# Changing a nanobody against 4a-hydroxytetrahydrobiopterin dehydratase

The target was 4a-hydroxytetrahydrobiopterin dehydratase from Streptomycetaceae: MRDRPLDEDAVTQALTTLPGWSRTGDALTAEYRGDRARAVELYASIAALEDSADHHATVEITYNRVGFTLSTHDSGDRITWRDTDLAHRLGETCAAHGFTPRPPARGGTL

The starting nanobody, numbered sequentially along its chain, was: QVQLVESGGGLVQVGGSLRLSCVVSGSISDILAMGWYRQAPGKRREMVADIGYYGTAAYAGSVKGRFTISRDNAKKTSYLQMNNVKPEDTGVYYCRLYSSDSYWGQGTQVTVSS

Predicted structure:
């Protein structure tokens, strides 16, 4: 059985508890920043988390930045509860490694 | 070793309300989504509502606005509040725990009468 995509109200409500996360098309996105030296151990923790959740993010690591893109392929690449649950767990894991969320894209320093 | 026990089913009049509960017992990871499904005679089992560990919910279109799924993670319990019930809500309601092997309860009968 495929998961049902969240409607817009459900996504909006979920984002109120996900600082640093935003909706980008039919995906959830965020970028976290921390100590470059800890980025490898952070990804090892993320991999273990993905295994336990049976769900994955697209993860991009650039120097001290770790970016996430979440959607559910089985639901036509839309946002489901799997994405919002994993986003919460990713945020907790990032915080445990000293990584903090960057404001959404419009909040860039330049 | 993992058991899901539904309760709260029964007879309810059209327009009435009913609350179903599902308790998970046994040894299992406590970070799992839960859901409610239903099956009417001669029909396929269909999704009614899902809820993630962190409370994000999704609903079948036929129940949206009338049913509310919730959970109490400390009690390993999911609830389905059924309001303004209709005859088409009649069926056996099954609790589901989303893990690699998916666990199901035995079902609880809901019968909507006029």
């Amino acid at each position: 059985m495929r998961d049902r995509p969240l409607d817009e109200d459900a996504v909006t409500q979920a984002l109120t508890t996900l600082p640093g996360w935003s909706r980008t098309g039919d995906a959830l996105t965020a970028e976290y920043r921390g100590d470059r030296a800890r980025a490898v151990e952070l990804y090892a923790s993320i991999a273990a988390l993905e295994d336990s959740a049976d769900h994955h993010a697209t993860v991009e690591i650039t120097y001290n930045r770790v970016g996430f893109t979440l959607s559910t392929h089985d639901s036509g690449d839309r946002i489901t509860w799997r994405d919002t649950d994993l986003a919460h767990r990713l945020g907790e894991t990032c915080a445990a490694h000293g990584f903090t969320p960057r404001p959404p894209a419009r909040g860039g320093t330049l | 070793q993992v058991q899901l026990v539904e309760s709260g089913g029964g007879l309810v009049q059209v327009g009435g309300s009913l609350r179903l509960s599902c308790v998970v017992s046994g040894s299992i990871s406590d970070i799992l989504a839960m859901g409610w499904y239903r099956q009417a005679p001669g029909k396929r089992r269909e999704m009614v509502a899902d809820i993630g560990y962190y409370g994000t919910a999704a609903y079948a279109g036929s129940v949206k606005g009338r049913f509310t799924i919730s959970r109490d993670n400390a009690k390993k319990t999911s609830y389905l509040q059924m309001n303004n019930v209709k005859p088409e809500d009649t069926g056996v309601y099954y609790c589901r725990l989303y893990s690699s092997d998916s666990y199901w309860g035995q079902g609880t009968q809901v019968t909507v009468s006029s």

All structures here were modeled, so every effect on binding is a prediction rather than a measurement.

## D50T

The binder's Asp50, in CDR2, lay near the like-charged target Asp3. D50T was predicted to weaken binding greatly, and no reliable pose emerged. Removing an apparent repulsion did not help, perhaps because the carboxylate had a role that the starting pose did not reveal.

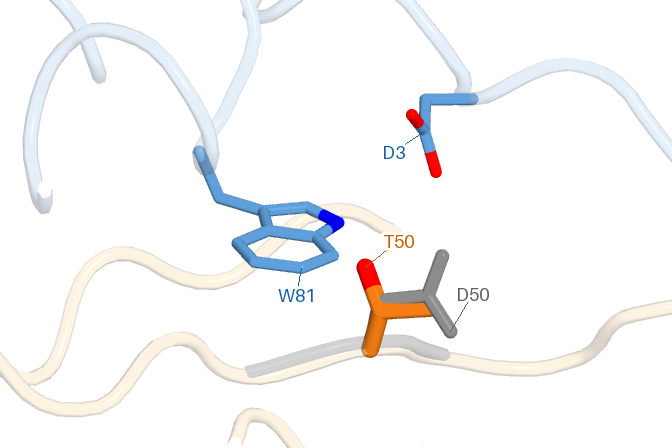
D50T laid onto the earlier pose, with the old side chain gray, the new one orange and target Asp3 and Trp81 blue. Here and below, any dashes link polar atoms that lie close in one sampled model; a bond that most other predictions lack is treated as absent in the text.

## Y53R

Tyr53, also in CDR2, had a backbone hydrogen bond to target Asp85. Y53R was computed to be favorable and became the working design.

Arg53 formed a salt bridge with Asp85, which probably outweighed its closeness to target Arg89. The pose also shifted. Binder Leu32 now packed against target Arg82, and binder Asp30 paired with Arg89 while approaching Asp85. Binder Tyr54 lost its packing on Arg89 and its hydrogen bonds to target Asp85 and Glu92.

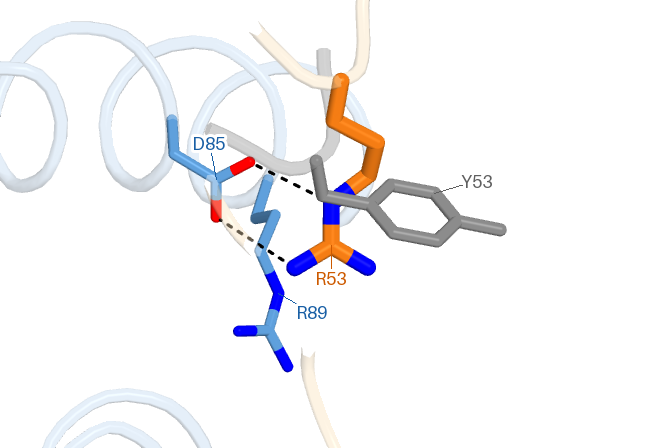
Y53R with target Asp85 and Arg89.

## I51R+T56I+Y59I

In CDR2, Thr56 rested against target Ala10, Gln13, Ala14 and Trp81, while Ile51 only grazed Trp81 and Tyr59 grazed target Asp7. Changing all three was predicted to weaken binding. Ile56 lost Ala10, Ile59 had no lasting contact, and Arg51 remained marginal. Poorer packing may have contributed, though the changes were not separated.

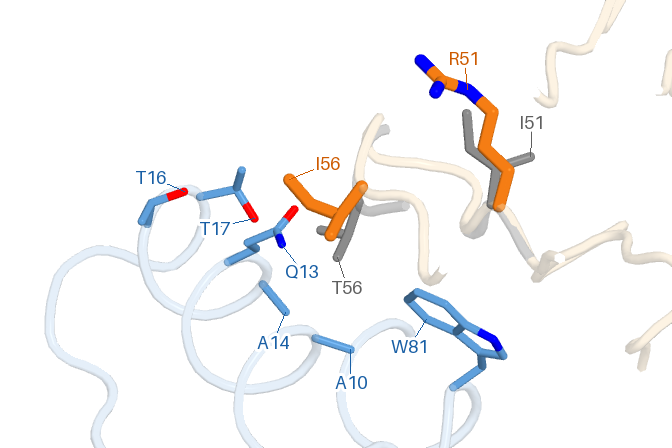
T56I and I51R near target Ala10, Gln13, Ala14 and Trp81.

## T56P+A57T+S100R

This mutant replaced Thr56 on the same patch, along with Ala57 and CDR3's Ser100, which had backbone hydrogen bonds to target Gln13 and Arg82, respectively. It was predicted to strengthen binding, and all three changes were carried forward.

Arg100 packed against target Asp54 and formed a salt bridge with it. Thr57 kept the backbone bond, while Pro56 lost target Ala10. Elsewhere, binder Arg96 paired with target Asp3 and binder Leu32 reached target Trp81. The new charge pairs were a plausible source of the gain, but no change was isolated.

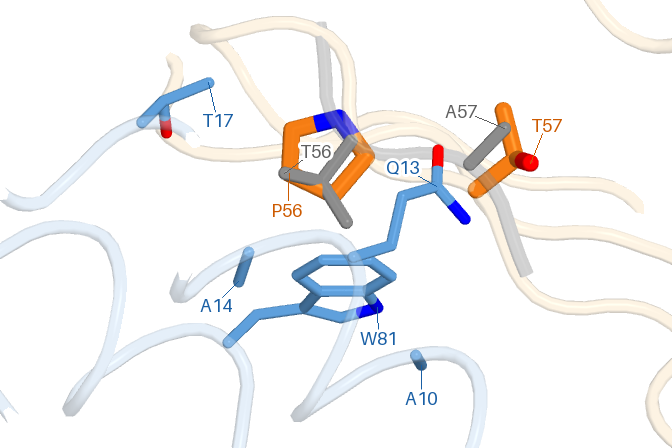
T56P and A57T near target Ala10, Gln13, Ala14 and Trp81.

## Y54A

The binder's Tyr54 lay against target Asp85 and His88. Trimming it to alanine was computed to be unfavorable. Ala54 touched only His88, and the bridge from binder Arg96 to target Asp3 disappeared. The ring probably covered helix surface that a methyl group could not reach.

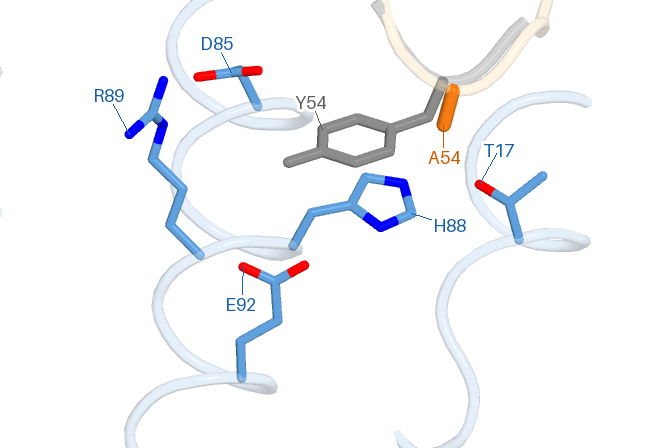
Y54A with target Asp85, His88, Arg89 and Glu92.

## D50P+Y59R+S99G

In the working design, Asp50 formed a salt bridge with target Arg4, and it both hydrogen-bonded to and packed against target Trp81. Binder Tyr59 brushed target Asp7, and binder Ser99 had a backbone bond to target Arg82. The triple mutant was computed to be strongly unfavorable and could not be placed with confidence. Proline can supply neither of Asp50's polar interactions, a likely cost, although the other changes may have added to it.

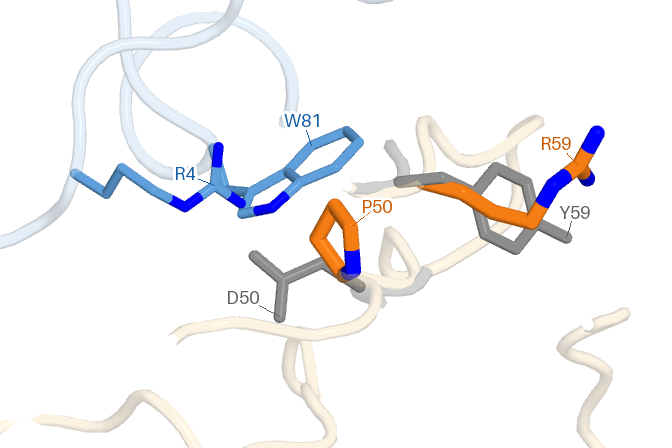
D50P and Y59R on the earlier pose, with target Arg4 and Trp81.

## D30N+R53K+S102D

Binder Asp30 and Arg53 formed salt bridges with target Arg89 and Asp85, respectively, while Ser102 in CDR3 skimmed target Asp3 and Arg82. Replacing the three left predicted binding about the same, and the mutant was not adopted.

Lys53 kept the bridge, Asn30 hydrogen-bonded to Asp85, and Asp102 grazed target Met1. Binder Leu32 and Tyr54 lost some packing, and Arg96 lost its bridge. Either positive side chain seemed able to serve at position 53.

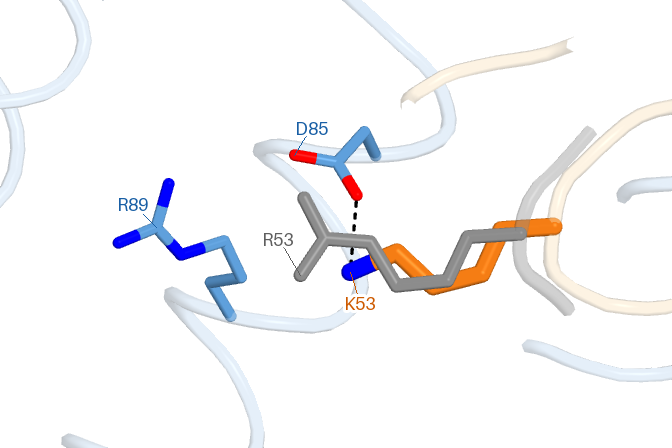
R53K with target Asp85 and Arg89.

## T57V

Binder Thr57 held target Gln13 through a backbone hydrogen bond. Valine, similar in shape but without a hydroxyl, was computed to be roughly neutral and was not kept. The bond survived, suggesting that the hydroxyl was dispensable, though binder Trp104 lost contact with target Met1.

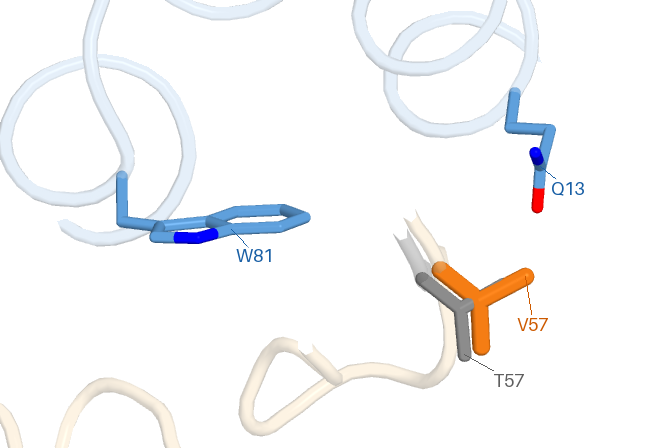
T57V with target Gln13 and Trp81.

## T57S

Serine at the same position, beside target Gln13, retained threonine's hydroxyl and dropped its methyl group. Predicted binding was essentially unchanged, and Thr57 stayed. The backbone bond again persisted, which probably explained why these small side chains were interchangeable.

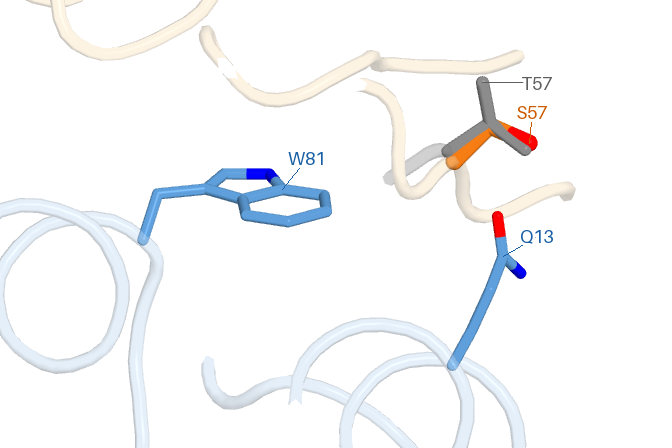
T57S with target Gln13 and Trp81.

## G52I+Y59T+S99T

Binder Gly52 and Tyr59 lightly touched target Trp81 and Asp7, respectively, and Ser99 had its backbone bond to target Arg82. Together, the replacements were predicted to weaken binding sharply, leaving no dependable pose. A branched side chain in place of glycine may have crowded Trp81 or distorted CDR2, but its effect could not be separated from the others.

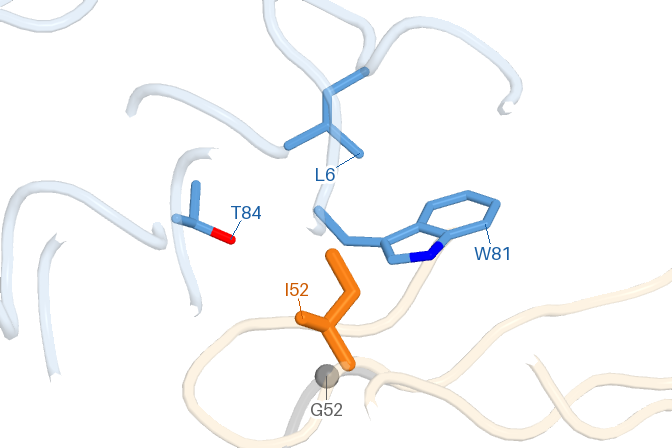
G52I with target Leu6, Trp81 and Thr84.

## A33R+Y98F+S102Y

Ala33 in CDR1 and Tyr98 in CDR3 both packed against target Trp81, while binder Ser102 lay at the fringe near target Asp3 and Arg82. This mutant was computed to be highly unfavorable. Its pose was too uncertain to read contacts from. One possibility was that a long, charged arginine did not fit where alanine had met the indole ring.

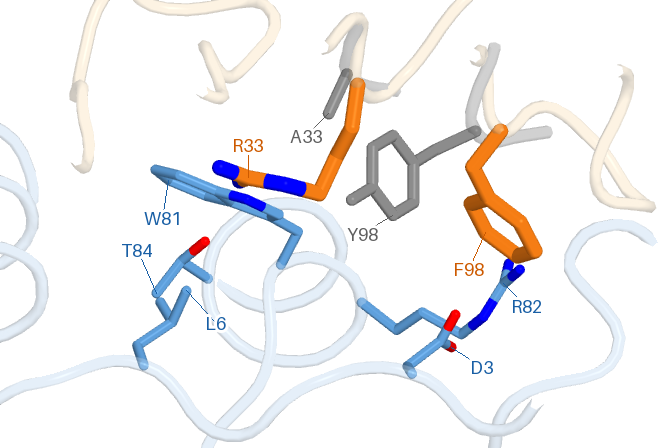
A33R and Y98F on the earlier pose, near target Asp3, Trp81 and Arg82.

## L32I+P56T+Y98Q

Leu32 in CDR1 contacted target Trp81, Arg82 and Asp85. Binder Pro56 lay on target Gln13, Ala14 and Trp81, and binder Tyr98 also met Trp81. The combination was predicted to strengthen binding and became the working design.

Ile32 kept leucine's partners, and the restored Thr56 regained target Ala10. Gln98 left Trp81 and only brushed target Asp3 and Arg82, while binder Arg96 lost its salt bridge. Better packing at 32 or 56 may have helped. Neither the ring at 98 nor the Arg96 bridge appeared essential.

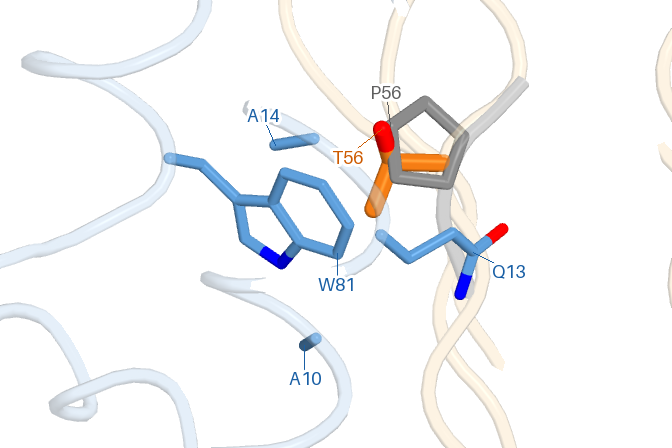
P56T with target Ala10, Gln13, Ala14 and Trp81.

## A58S

Ala58 in CDR2 made only glancing contact with target Arg4, Ala10 and Trp81. Adding a hydroxyl was computed to be very unfavorable, and the mutant had no trustworthy pose. Such light contacts did not explain so large an effect, although burying an unpaired polar group could have been costly.

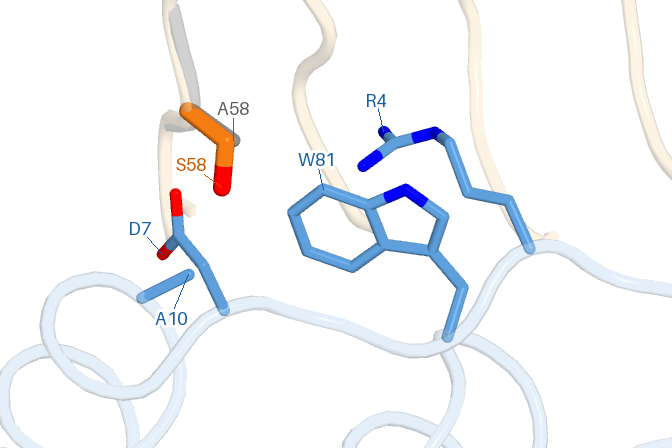
A58S on the earlier pose, with target Arg4, Asp7, Ala10 and Trp81.

## D30I

Asp30 in CDR1 paired with target Arg89 but also sat near the negative target Asp85. With isoleucine there, predicted binding hardly moved, and Asp30 was retained. Ile30 scarcely reached either residue, so losing an attraction and a repulsion together may have balanced out.

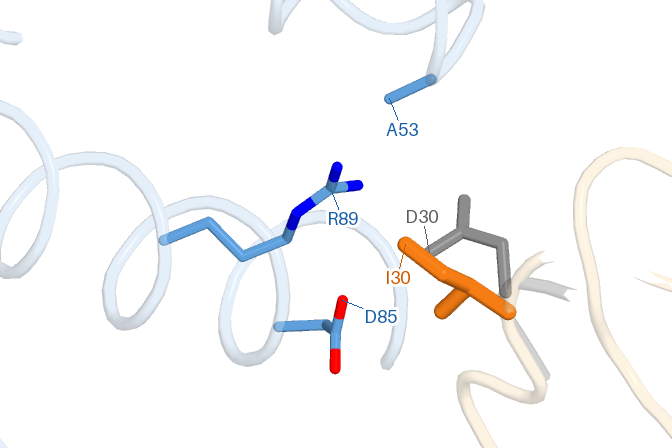
D30I with target Ala53, Asp85 and Arg89.

## D30E+A33P+R100K

Binder Asp30 bridged to target Arg89, binder Ala33 met target Trp81, and binder Arg100 engaged target Asp54 and Arg82. Changing the three was predicted to weaken binding severely, with no convincing placement of the nanobody. Because the charges were preserved, proline's constraint on the backbone was a reasonable suspect, although lysine might also have been a poor substitute for arginine.

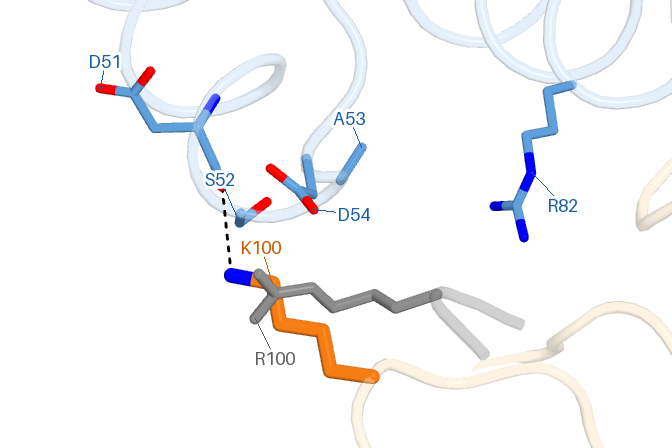
R100K near target Ser52, Ala53, Asp54 and Arg82.

## A33F+D50Y+R53D

Binder Ala33 and Asp50 both touched target Trp81, and Asp50 and Arg53 formed salt bridges with target Arg4 and Asp85, respectively. Their joint replacement was computed to be strongly unfavorable and gave no reliable pose. Two added rings probably crowded Trp81, while the charges needed for both bridges were gone and Asp53 would have faced another carboxylate.

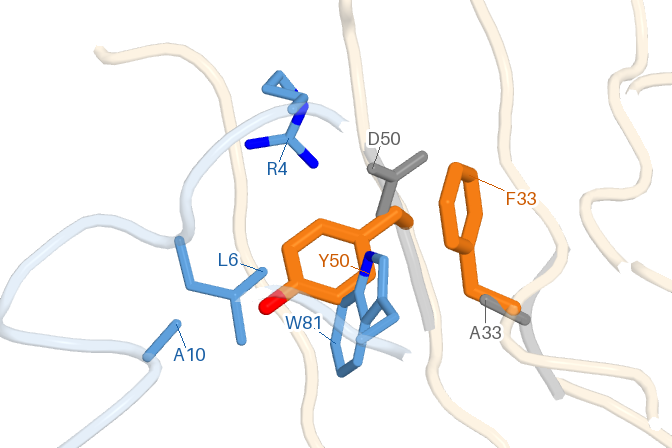
D50Y and A33F on the earlier pose, with target Arg4, Leu6, Ala10 and Trp81.

## Y54K

Binder Tyr54, still lying against target Asp85 and His88, was changed to lysine. This was predicted to weaken binding greatly, and the pose became uncertain. As with alanine, the ring's packing was presumably missed, and a positive charge near target Arg89 may have added a penalty.

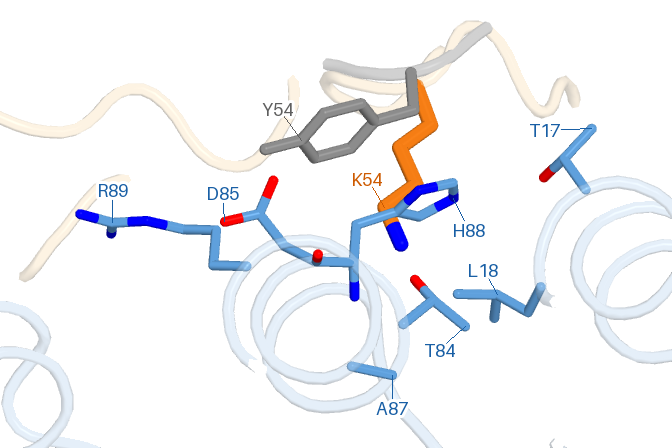
Y54K on the earlier pose, near target Asp85, His88 and Arg89.

## I31L+I51T+A58S

Ile31 in CDR1 had no persistent target contact. In CDR2, Ile51 grazed target Trp81, and Ala58 grazed target Arg4, Ala10 and Trp81. The mutant was computed to be highly unfavorable and could not be positioned reliably. A58S had done similar damage alone and could have accounted for this, so little was learned about the other two changes.

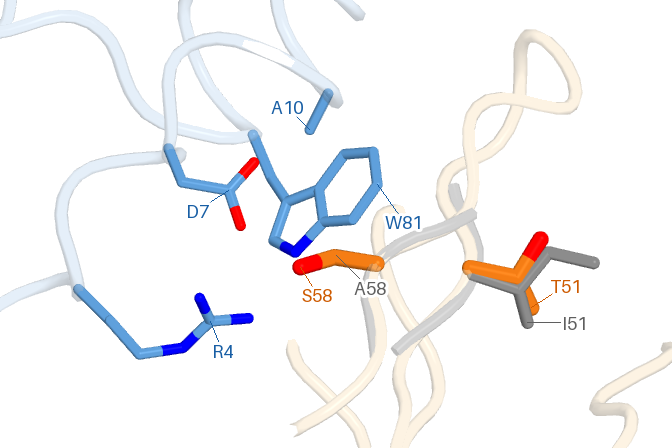
A58S and I51T on the earlier pose, with target Arg4, Asp7, Ala10 and Trp81.

## The final design

The best design came from the L32I+P56T+Y98Q mutant: QVQLVESGGGLVQVGGSLRLSCVVSGSISDIIAMGWYRQAPGKRREMVADIGRYGTTAYAGSVKGRFTISRDNAKKTSYLQMNNVKPEDTGVYYCRLQSRDSYWGQGTQVTVSS

It differed from the start by L32I+Y53R+A57T+Y98Q+S100R, position 56 having returned to threonine. These changes together were predicted to strengthen binding greatly, and the interface was modeled with confidence.

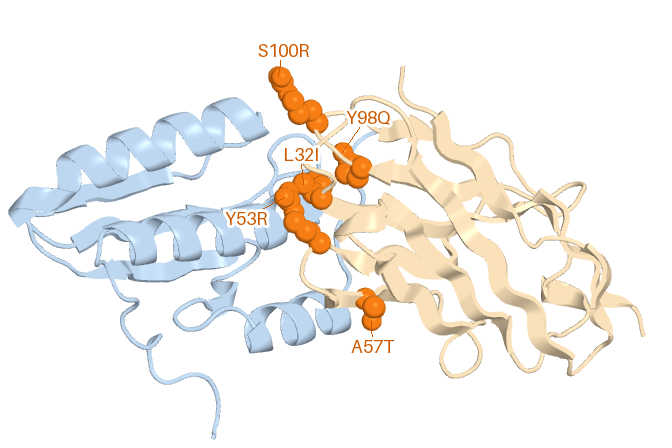
The final complex, with the target pale blue, the binder pale orange and side chains that differ from the start as orange spheres.

## What this target wants from a binder

The predictions favored a close fit around target Trp81, built from an aliphatic residue at binder position 32, alanine at 33, aspartate at 50 and threonine at 56. Asp50 also paired with target Arg4. Around that center, the favored designs had a positive side chain at 53 for target Asp85, tyrosine at 54 against target Asp85 and His88, and arginine at 100 for target Asp54. Binder positions 57 and 99 supplied backbone hydrogen bonds, and framework Met47 and Lys64, never varied, met target Arg4 and Asp9.

Binder position 30 tolerated losing its charge, and 57 accepted threonine, valine or serine. Single changes argued against threonine at 50, alanine or lysine at 54, and serine at 58. Bulky residues at 33 or 52, proline at 33 or 50, and a negative charge at 53 also looked worth avoiding, though that evidence came only from combined changes.